Engineer: The target is a HicB-like antitoxin domain-containing protein from Rhodospirillales: MKGYITIVRRGQNDAYQAEVLGVPDCKATAATVDEALDAANKTLRRRATELNTKGMTLPQPRPSHDMFAEVSKRSAVAGACLRAPQMSA

The starting nanobody is: QLQLVESGGGLVQPGGSLRLSCEASGFTFNINYMGWYRQAPGKQRELVAFISSGGSANYADSVKGRFTISRDNAKNTVYLQMNSLRPEDTAIYYCAAEFERRGIQVFYWGKGTPVTVSS

Predicted starting complex, target first:
Amino acid sequence: MKGYITIVRRGQNDAYQAEVLGVPDCKATAATVDEALDAANKTLRRRATELNTKGMTLPQPRPSHDMFAEVSKRSAVAGACLRAPQMSA
Amino acid sequence: QLQLVESGGGLVQPGGSLRLSCEASGFTFNINYMGWYRQAPGKQRELVAFISSGGSANYADSVKGRFTISRDNAKNTVYLQMNSLRPEDTAIYYCAAEFERRGIQVFYWGKGTPVTVSS
């Protein structure tokens, strides 16, 4: 599987921050890991639509197993691989 | 609530053995892979072993022939049999589970169980 490697770290006040690596300003904060990932996925899809209107695309997706190294490097509590957004162009 | 609960860690002499267990609970979906990572003081967390739901196991080179991973799918439990332990195996051992939910491939860790190999 290829996609967009996302890491989740524990933030302040029992909140979690999900960050989609390699995609600028593509992150979200929520009360749970699942909510943070869902929100980051939604942000990723909005970014893809935004870029598409400019004739641009997201960076190339990465193999999902890359998340293991990225999570380890950052001492994250979870990692995820978000599937590439569908594009209607 | 998603939980991974490790047990079986402790203090052991070089050449000794330990068996780690990890039970997954709160999962409403199938777990594709379960496994173990470890983190020694001052080092990055590294893969030790993982096993698919079908029983296909993979090991880090540093533990091949000494460690054996197994899985009980009915109990959502993974085991790590650690034989011929060495001081360099000293680390916090983290249970890990990989699953897919709503088009997202997720990897989750437990809180860890310490293993110390010392005379």
């Amino acid at each position: 599987m290829k996609g967009y490697i996302t890491i989740v770290r524990r933030g302040q006040n029992d909140a979690y921050q999900a960050e989609v690596l390699g995609v600028p300003d593509c992150k979200a904060t929520a009360a749970t890991v699942d909510e943070a990932l869902d929100a980051a996925n939604k942000t990723l899809r909005r970014r893809a639509t935004e870029l598409n209107t400019k004739g641009m695309t997201l960076p190339q997706p990465r193999p999902s197993h890359d998340m293991f190294a990225e999570v380890s490097k950052r001492s994250a509590v979870a990692g995820a691989c978000l599937r590439a957004p569908q594009m209607s162009a | 609530q998603l939980q991974l609960v490790e047990s079986g860690g402790g203090l052991v002499q070089p050449g000794g053995s330990l068996r780690l267990s990890c039970e997954a609970s709160g999962f409403t979906f199938n777990i594709n892979y379960m496994g173990w990572y470890r983190q020694a003081p001052g080092k990055q967390r590294e893969l030790v072993a993982f096993i698919s739901s079908g029983g296909s196991a993979n090991y880090a080179d540093s533990v091949k022939g000494r460690f054996t991973i197994s899985r009980d799918n009915a109990k959502n439990t993974v085991y790590l049999q650690m034989n011929s332990l060495r001081p360099e195996d000293t680390a916090i051992y983290y249970c890990a589970a990989e699953f897919e939910r709503r088009g997202i491939q997720v990897f989750y860790w437990g809180k860890g169980t310490p293993v110390t190999v010392s005379s």

Analyst: None of these binders has been made or tested; their structures and binding effects are predictions.

Engineer: Numbering sequentially along each chain, the first mutant has I to Y at position 104 and F to L at 107, in CDR3. I104 touches target N41 and L82; F107 touches M67 and F68. Which way does this push binding?

Analyst: Sharply upward, as predicted, making it the incumbent. Y104 lies against target L37, A80 and L82 and hydrogen-bonds to D38. L107 keeps the old contacts, including a backbone bond to G79, and adds V71. The binder shifts, bringing its Y33 onto target H65 and F68. Either substitution could be improving the fit.

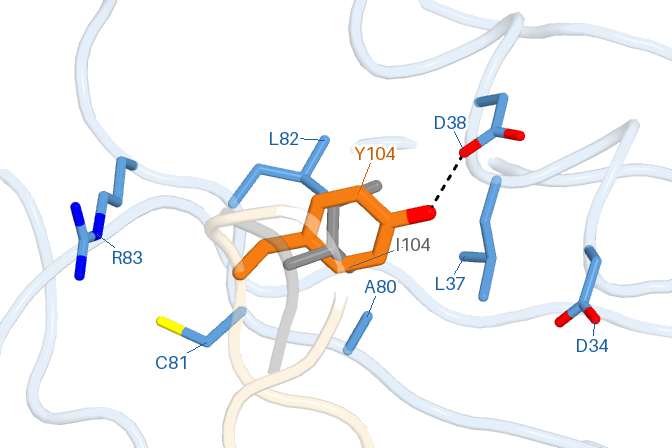
I to Y at 104 near target L37, D38 and L82, with the old side chain gray, the new orange and target residues blue. Dashes in these pictures mark polar contacts in a single prediction; a bond that most other predictions lack is treated as absent in the text.

Engineer: Take R to E at 102, in CDR3, and L to D at 107. R102 salt-bridges target D38; L107 touches M67, F68 and V71. Gain or loss?

Analyst: A large predicted loss, with no reliable pose. One new carboxylate would face an acid and the other a hydrophobic patch, both probably unfavorable.

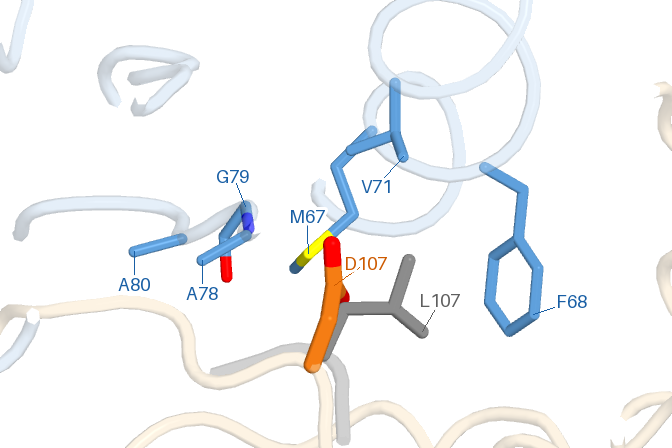
L to D at 107, overlaid on the earlier pose near target M67, F68 and V71.

Engineer: I might order F to Y at 50, in CDR2, with R to I at 101, in CDR3. F50 touches target H65 and F68; R101 salt-bridges D34. Better or worse than the incumbent?

Analyst: Worse; predicted binding drops. Y50 keeps both contacts and hydrogen-bonds to target H65, while I101 has no lasting partner. Losing the D34 bridge without a replacement may contribute.

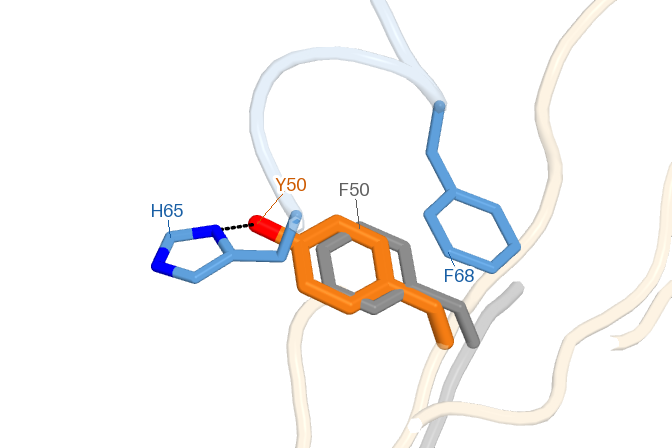
F to Y at 50 beside target H65 and F68.

Engineer: Now F to Y at 50 with E to H at 98. In CDR3, E98 hydrogen-bonds to target S64 and touches M67 and F68. Tighter or looser?

Analyst: Much looser, as modelled. Neither new residue holds the target, and the pose moves. Histidine may be unable to reproduce glutamate's fit.

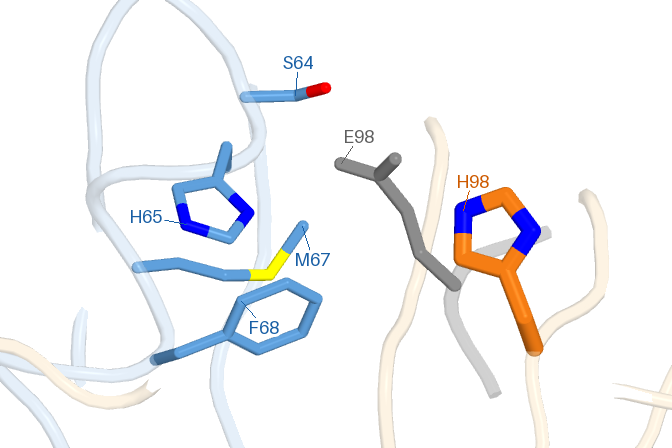
E to H at 98 near target S64, M67 and F68.

Engineer: Where do E to K at 98 and Y to F at 104 push binding? The originals hydrogen-bond to target S64 and D38, respectively.

Analyst: Far downward, in the prediction. K98 disengages and the binder shifts; F104 touches target L37, N41 and L82 without bonding to D38. The reversed charge or missing hydroxyl could be responsible.

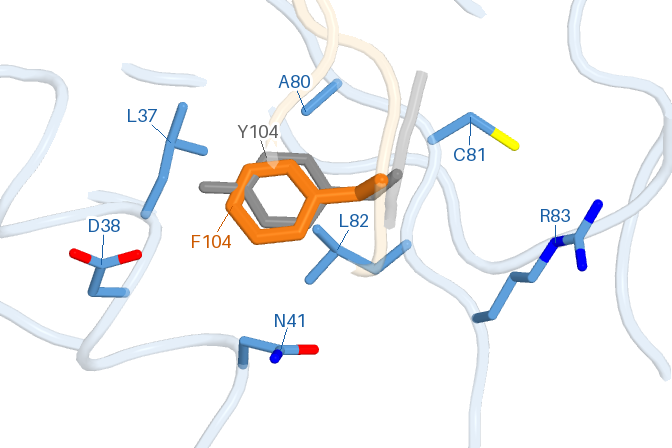
Y to F at 104 near target L37, D38 and N41.

Engineer: Consider F to N at 50, E to W at 98 and G to Q at 103. The first two positions touch target F68; G103, in CDR3, bonds through its backbone to R83. Gain or loss?

Analyst: A predicted loss. In a shifted pose, N50 disengages and W98 only grazes target M67 and F68. Q103 bonds to N41 and R83, apparently without compensating.

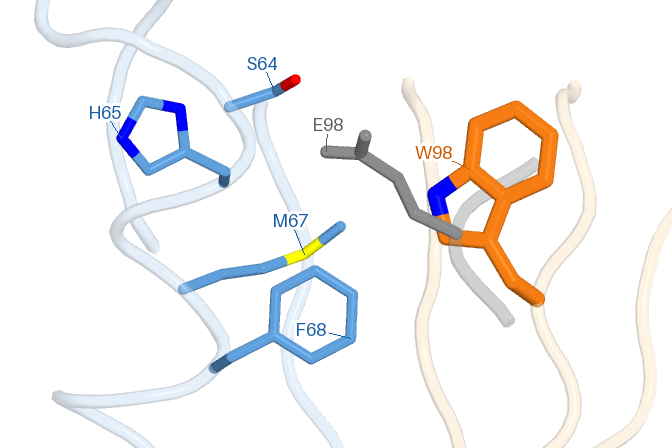
E to W at 98 near target S64, M67 and F68.

Engineer: Would G to R at 35, in CDR1, with F to R at 50 be a better or worse order? G35 grazes target F68, which F50 rests against.

Analyst: Far worse for predicted binding. Neither arginine finds a steady partner, and the binder moves. Bulky charges probably suit this aromatic patch poorly.

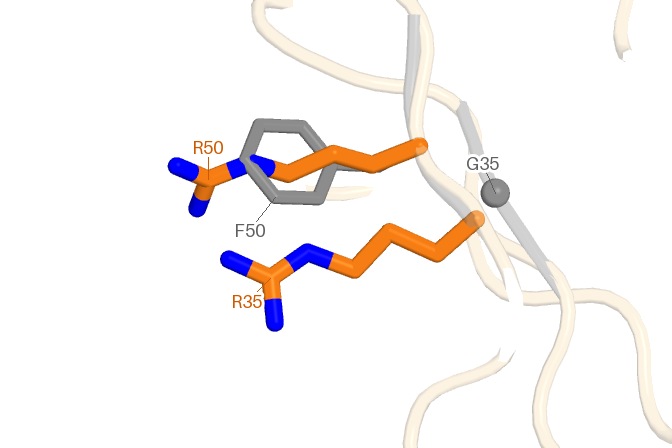
G to R at 35 and F to R at 50, with the old binder overlaid on the new pose.

Engineer: Tighter or looser after Y to F at 104 and L to F at 107? Their current partners include target D38 and V71, respectively.

Analyst: Much looser, computationally. Both phenylalanines still pack, but those two contacts vanish and binder Y33 leaves target H65 and F68. This suggests the hydroxyl, the smaller leucine or both support the incumbent's pose.

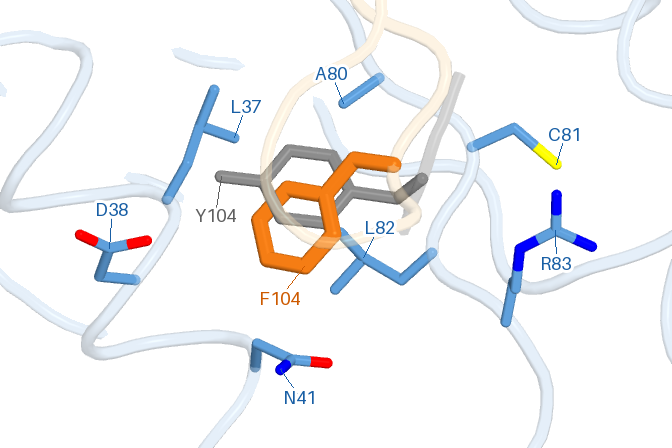
Y to F at 104 near target L37, D38 and L82.

Engineer: Next, Y to P at 33, in CDR1, and S to R at 56, in CDR2. Y33 touches target H65 and F68; S56 has no steady partner. Which way does binding go?

Analyst: Upward, as predicted; this becomes the incumbent. P33 keeps both contacts, and R56 stays unengaged. Binder E98 gains a bond to target H65's backbone, while some framework contacts with target S72 and A76 disappear. The contacts don't clearly explain the gain.

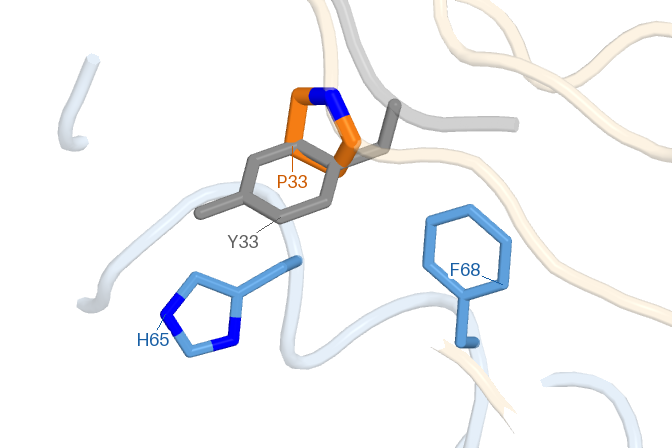
Y to P at 33 beside target H65 and F68.

Engineer: Take P to W at 33, A to L at 96, in CDR3, and Y to T at 104. P33 touches target H65 and F68, A96 grazes F68, and Y104 bonds to D38. Gain or loss?

Analyst: A large predicted loss, without a dependable pose. Crowding around target F68 or removing the tyrosine ring might explain it.

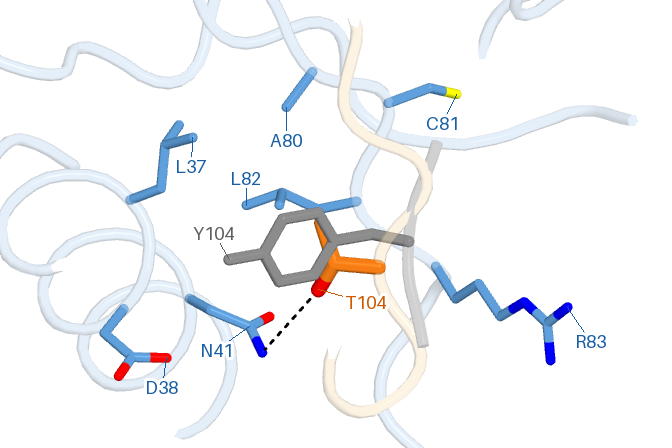
Y to T at 104 near target L37, D38 and L82.

Engineer: Suppose I order G to R at 35 with Y to R at 104. G35 borders target F68; Y104 covers L37, A80 and L82. Better or worse?

Analyst: Far worse; expected binding falls and no convincing pose emerges. Both substitutions bring charge toward hydrophobic surfaces, a plausible cost.

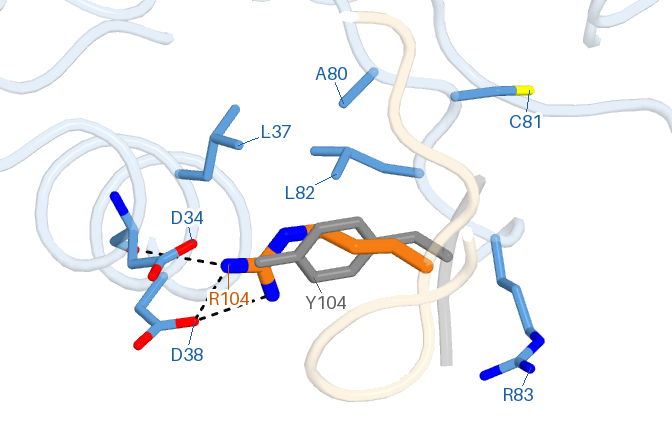
Y to R at 104 near target D34, L37 and D38.

Engineer: Now F to Y at 50, R to E at 101 and Q to E at 105, in CDR3. F50 touches target H65 and F68, R101 bridges D34, and Q105 touches M1 and pairs backbones with C81. Tighter or looser?

Analyst: Tighter, as modelled, so all three enter the incumbent. Y50 and E105 preserve those contacts. E101 sits near target D34, normally a repulsive arrangement, but binder R102 now bridges D34 as well as D38. That may compensate, though no single substitution can be credited.

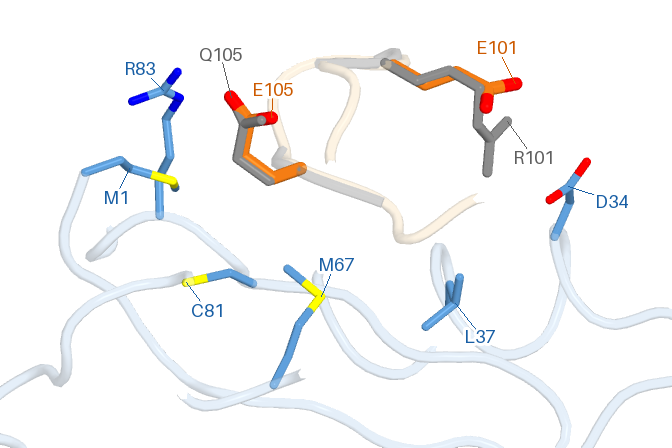
Q to E at 105 and R to E at 101 near target M1, D34 and C81.

Engineer: In which direction do S to H at 52, in CDR2, and V to F at 106, in CDR3, push binding? S52 touches target H65; V106 brushes G79 and A80.

Analyst: Steeply downward, by prediction, with no trustworthy pose. One or both sites may lack room for a ring.

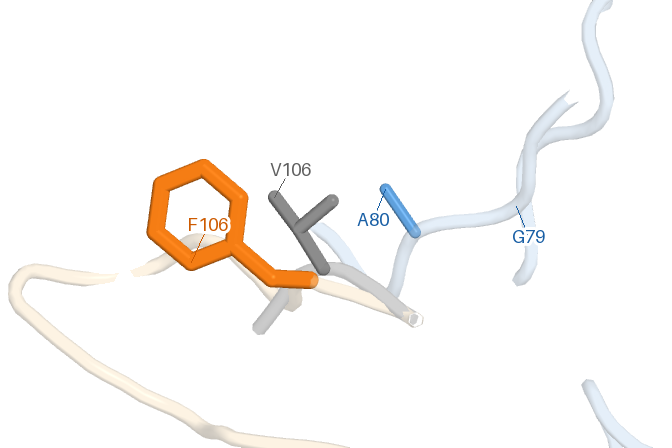
V to F at 106, overlaid on the earlier pose beside target G79 and A80.

Engineer: Consider Y to F at 50, E to M at 98 and E to N at 105. Y50 touches target H65 and F68, E98 bonds to S64 and H65, and E105 touches M1. Gain or loss?

Analyst: A large computed loss. Packing survives at all three positions, but M98 makes neither of glutamate's hydrogen bonds. That is the likeliest cause, though it isn't isolated.

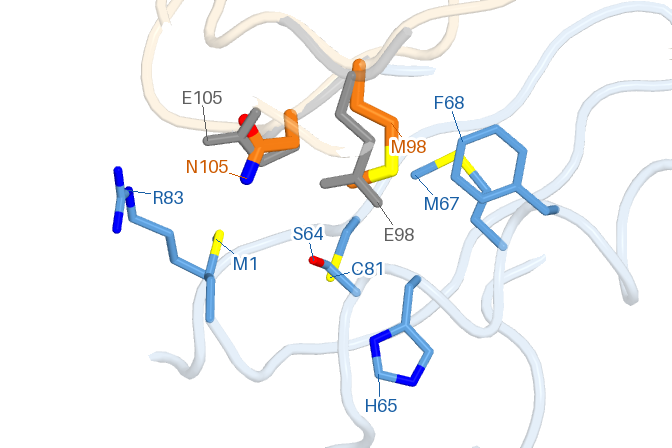
E to M at 98 and E to N at 105 near target M1, S64 and H65.

Engineer: I'm weighing Y to G at 50, Y to R at 104 and E to M at 105. Their contacts include target F68, D38 and M1, respectively. Better or worse than the incumbent?

Analyst: Far worse, in the prediction. G50 loses contact, although R104 bridges target D34 and D38 and M105 adds S64. New salt bridges apparently cannot make up for removing two aromatic rings.

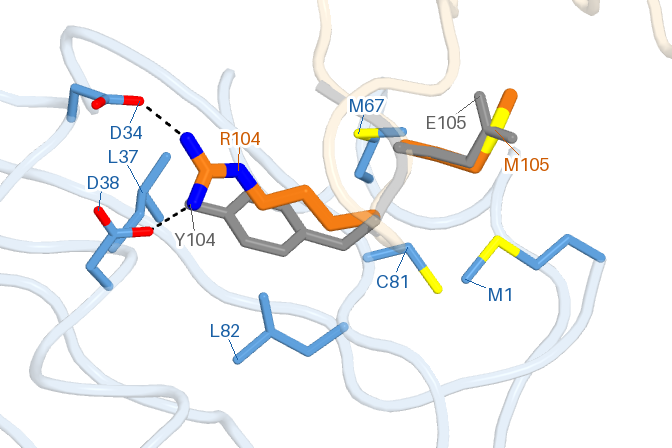
Y to R at 104 and E to M at 105 near target M1, D34 and D38.

Engineer: Tighter or looser after Y to T at 50, E to A at 98 and R to Y at 102? Y50 and E98 engage target H65 and F68; R102 bridges D34 and D38.

Analyst: Looser, as predicted. T50 keeps only target F68, A98 skims M67 and F68, and Y102 disengages. Binder Y104 also loses its bond to target D38. The missing polar contacts probably contribute.

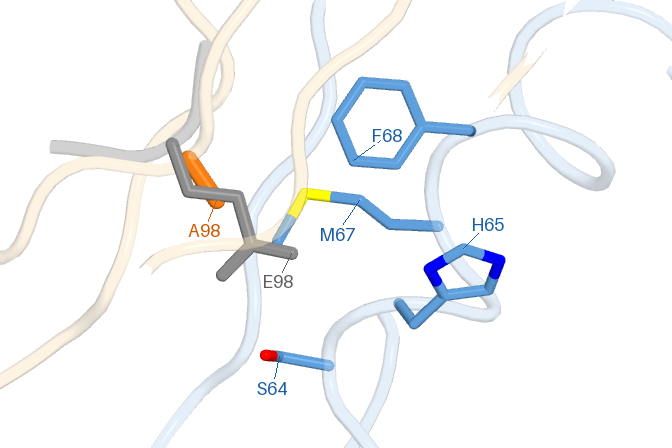
E to A at 98 near target S64, H65 and F68.

Engineer: Which design is best overall?

Analyst: The incumbent carrying P33, Y50, R56, E101, Y104, E105 and L107, predicted to bind far better than the start: QLQLVESGGGLVQPGGSLRLSCEASGFTFNINPMGWYRQAPGKQRELVAYISSGGRANYADSVKGRFTISRDNAKNTVYLQMNSLRPEDTAIYYCAAEFEERGYEVLYWGKGTPVTVSS

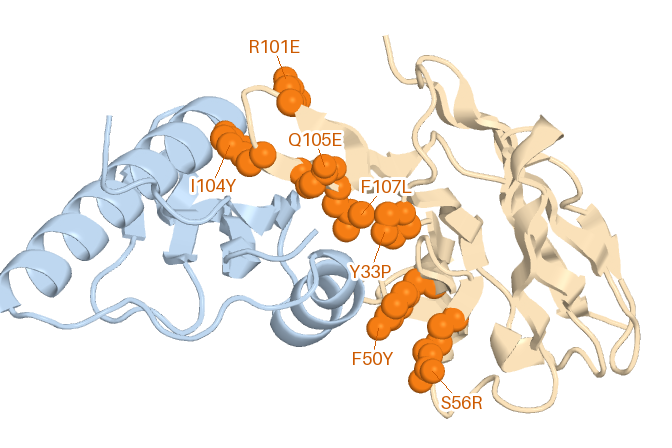
The final complex, target pale blue and binder pale orange, with side chains that differ from the start as orange spheres.

Engineer: What does this target want from a binder?

Analyst: The predictions favor a CDR3 that pairs backbones with target G79 and C81. They favor tyrosine at 104, covering target L37 and L82 while bonding to D38; leucine at 107 against M67, F68 and V71; glutamate at 98 bonding to S64 and H65; and arginine at 102 facing D34 and D38. Target H65 and F68 suit an aromatic at binder position 50, with proline or tyrosine at 33.

They disfavor replacing binder E98 or Y104, acids at 102 and 107, and added bulk at 35, 52, 96 and 106. These substitutions all come in combinations, so each position's preference remains an inference.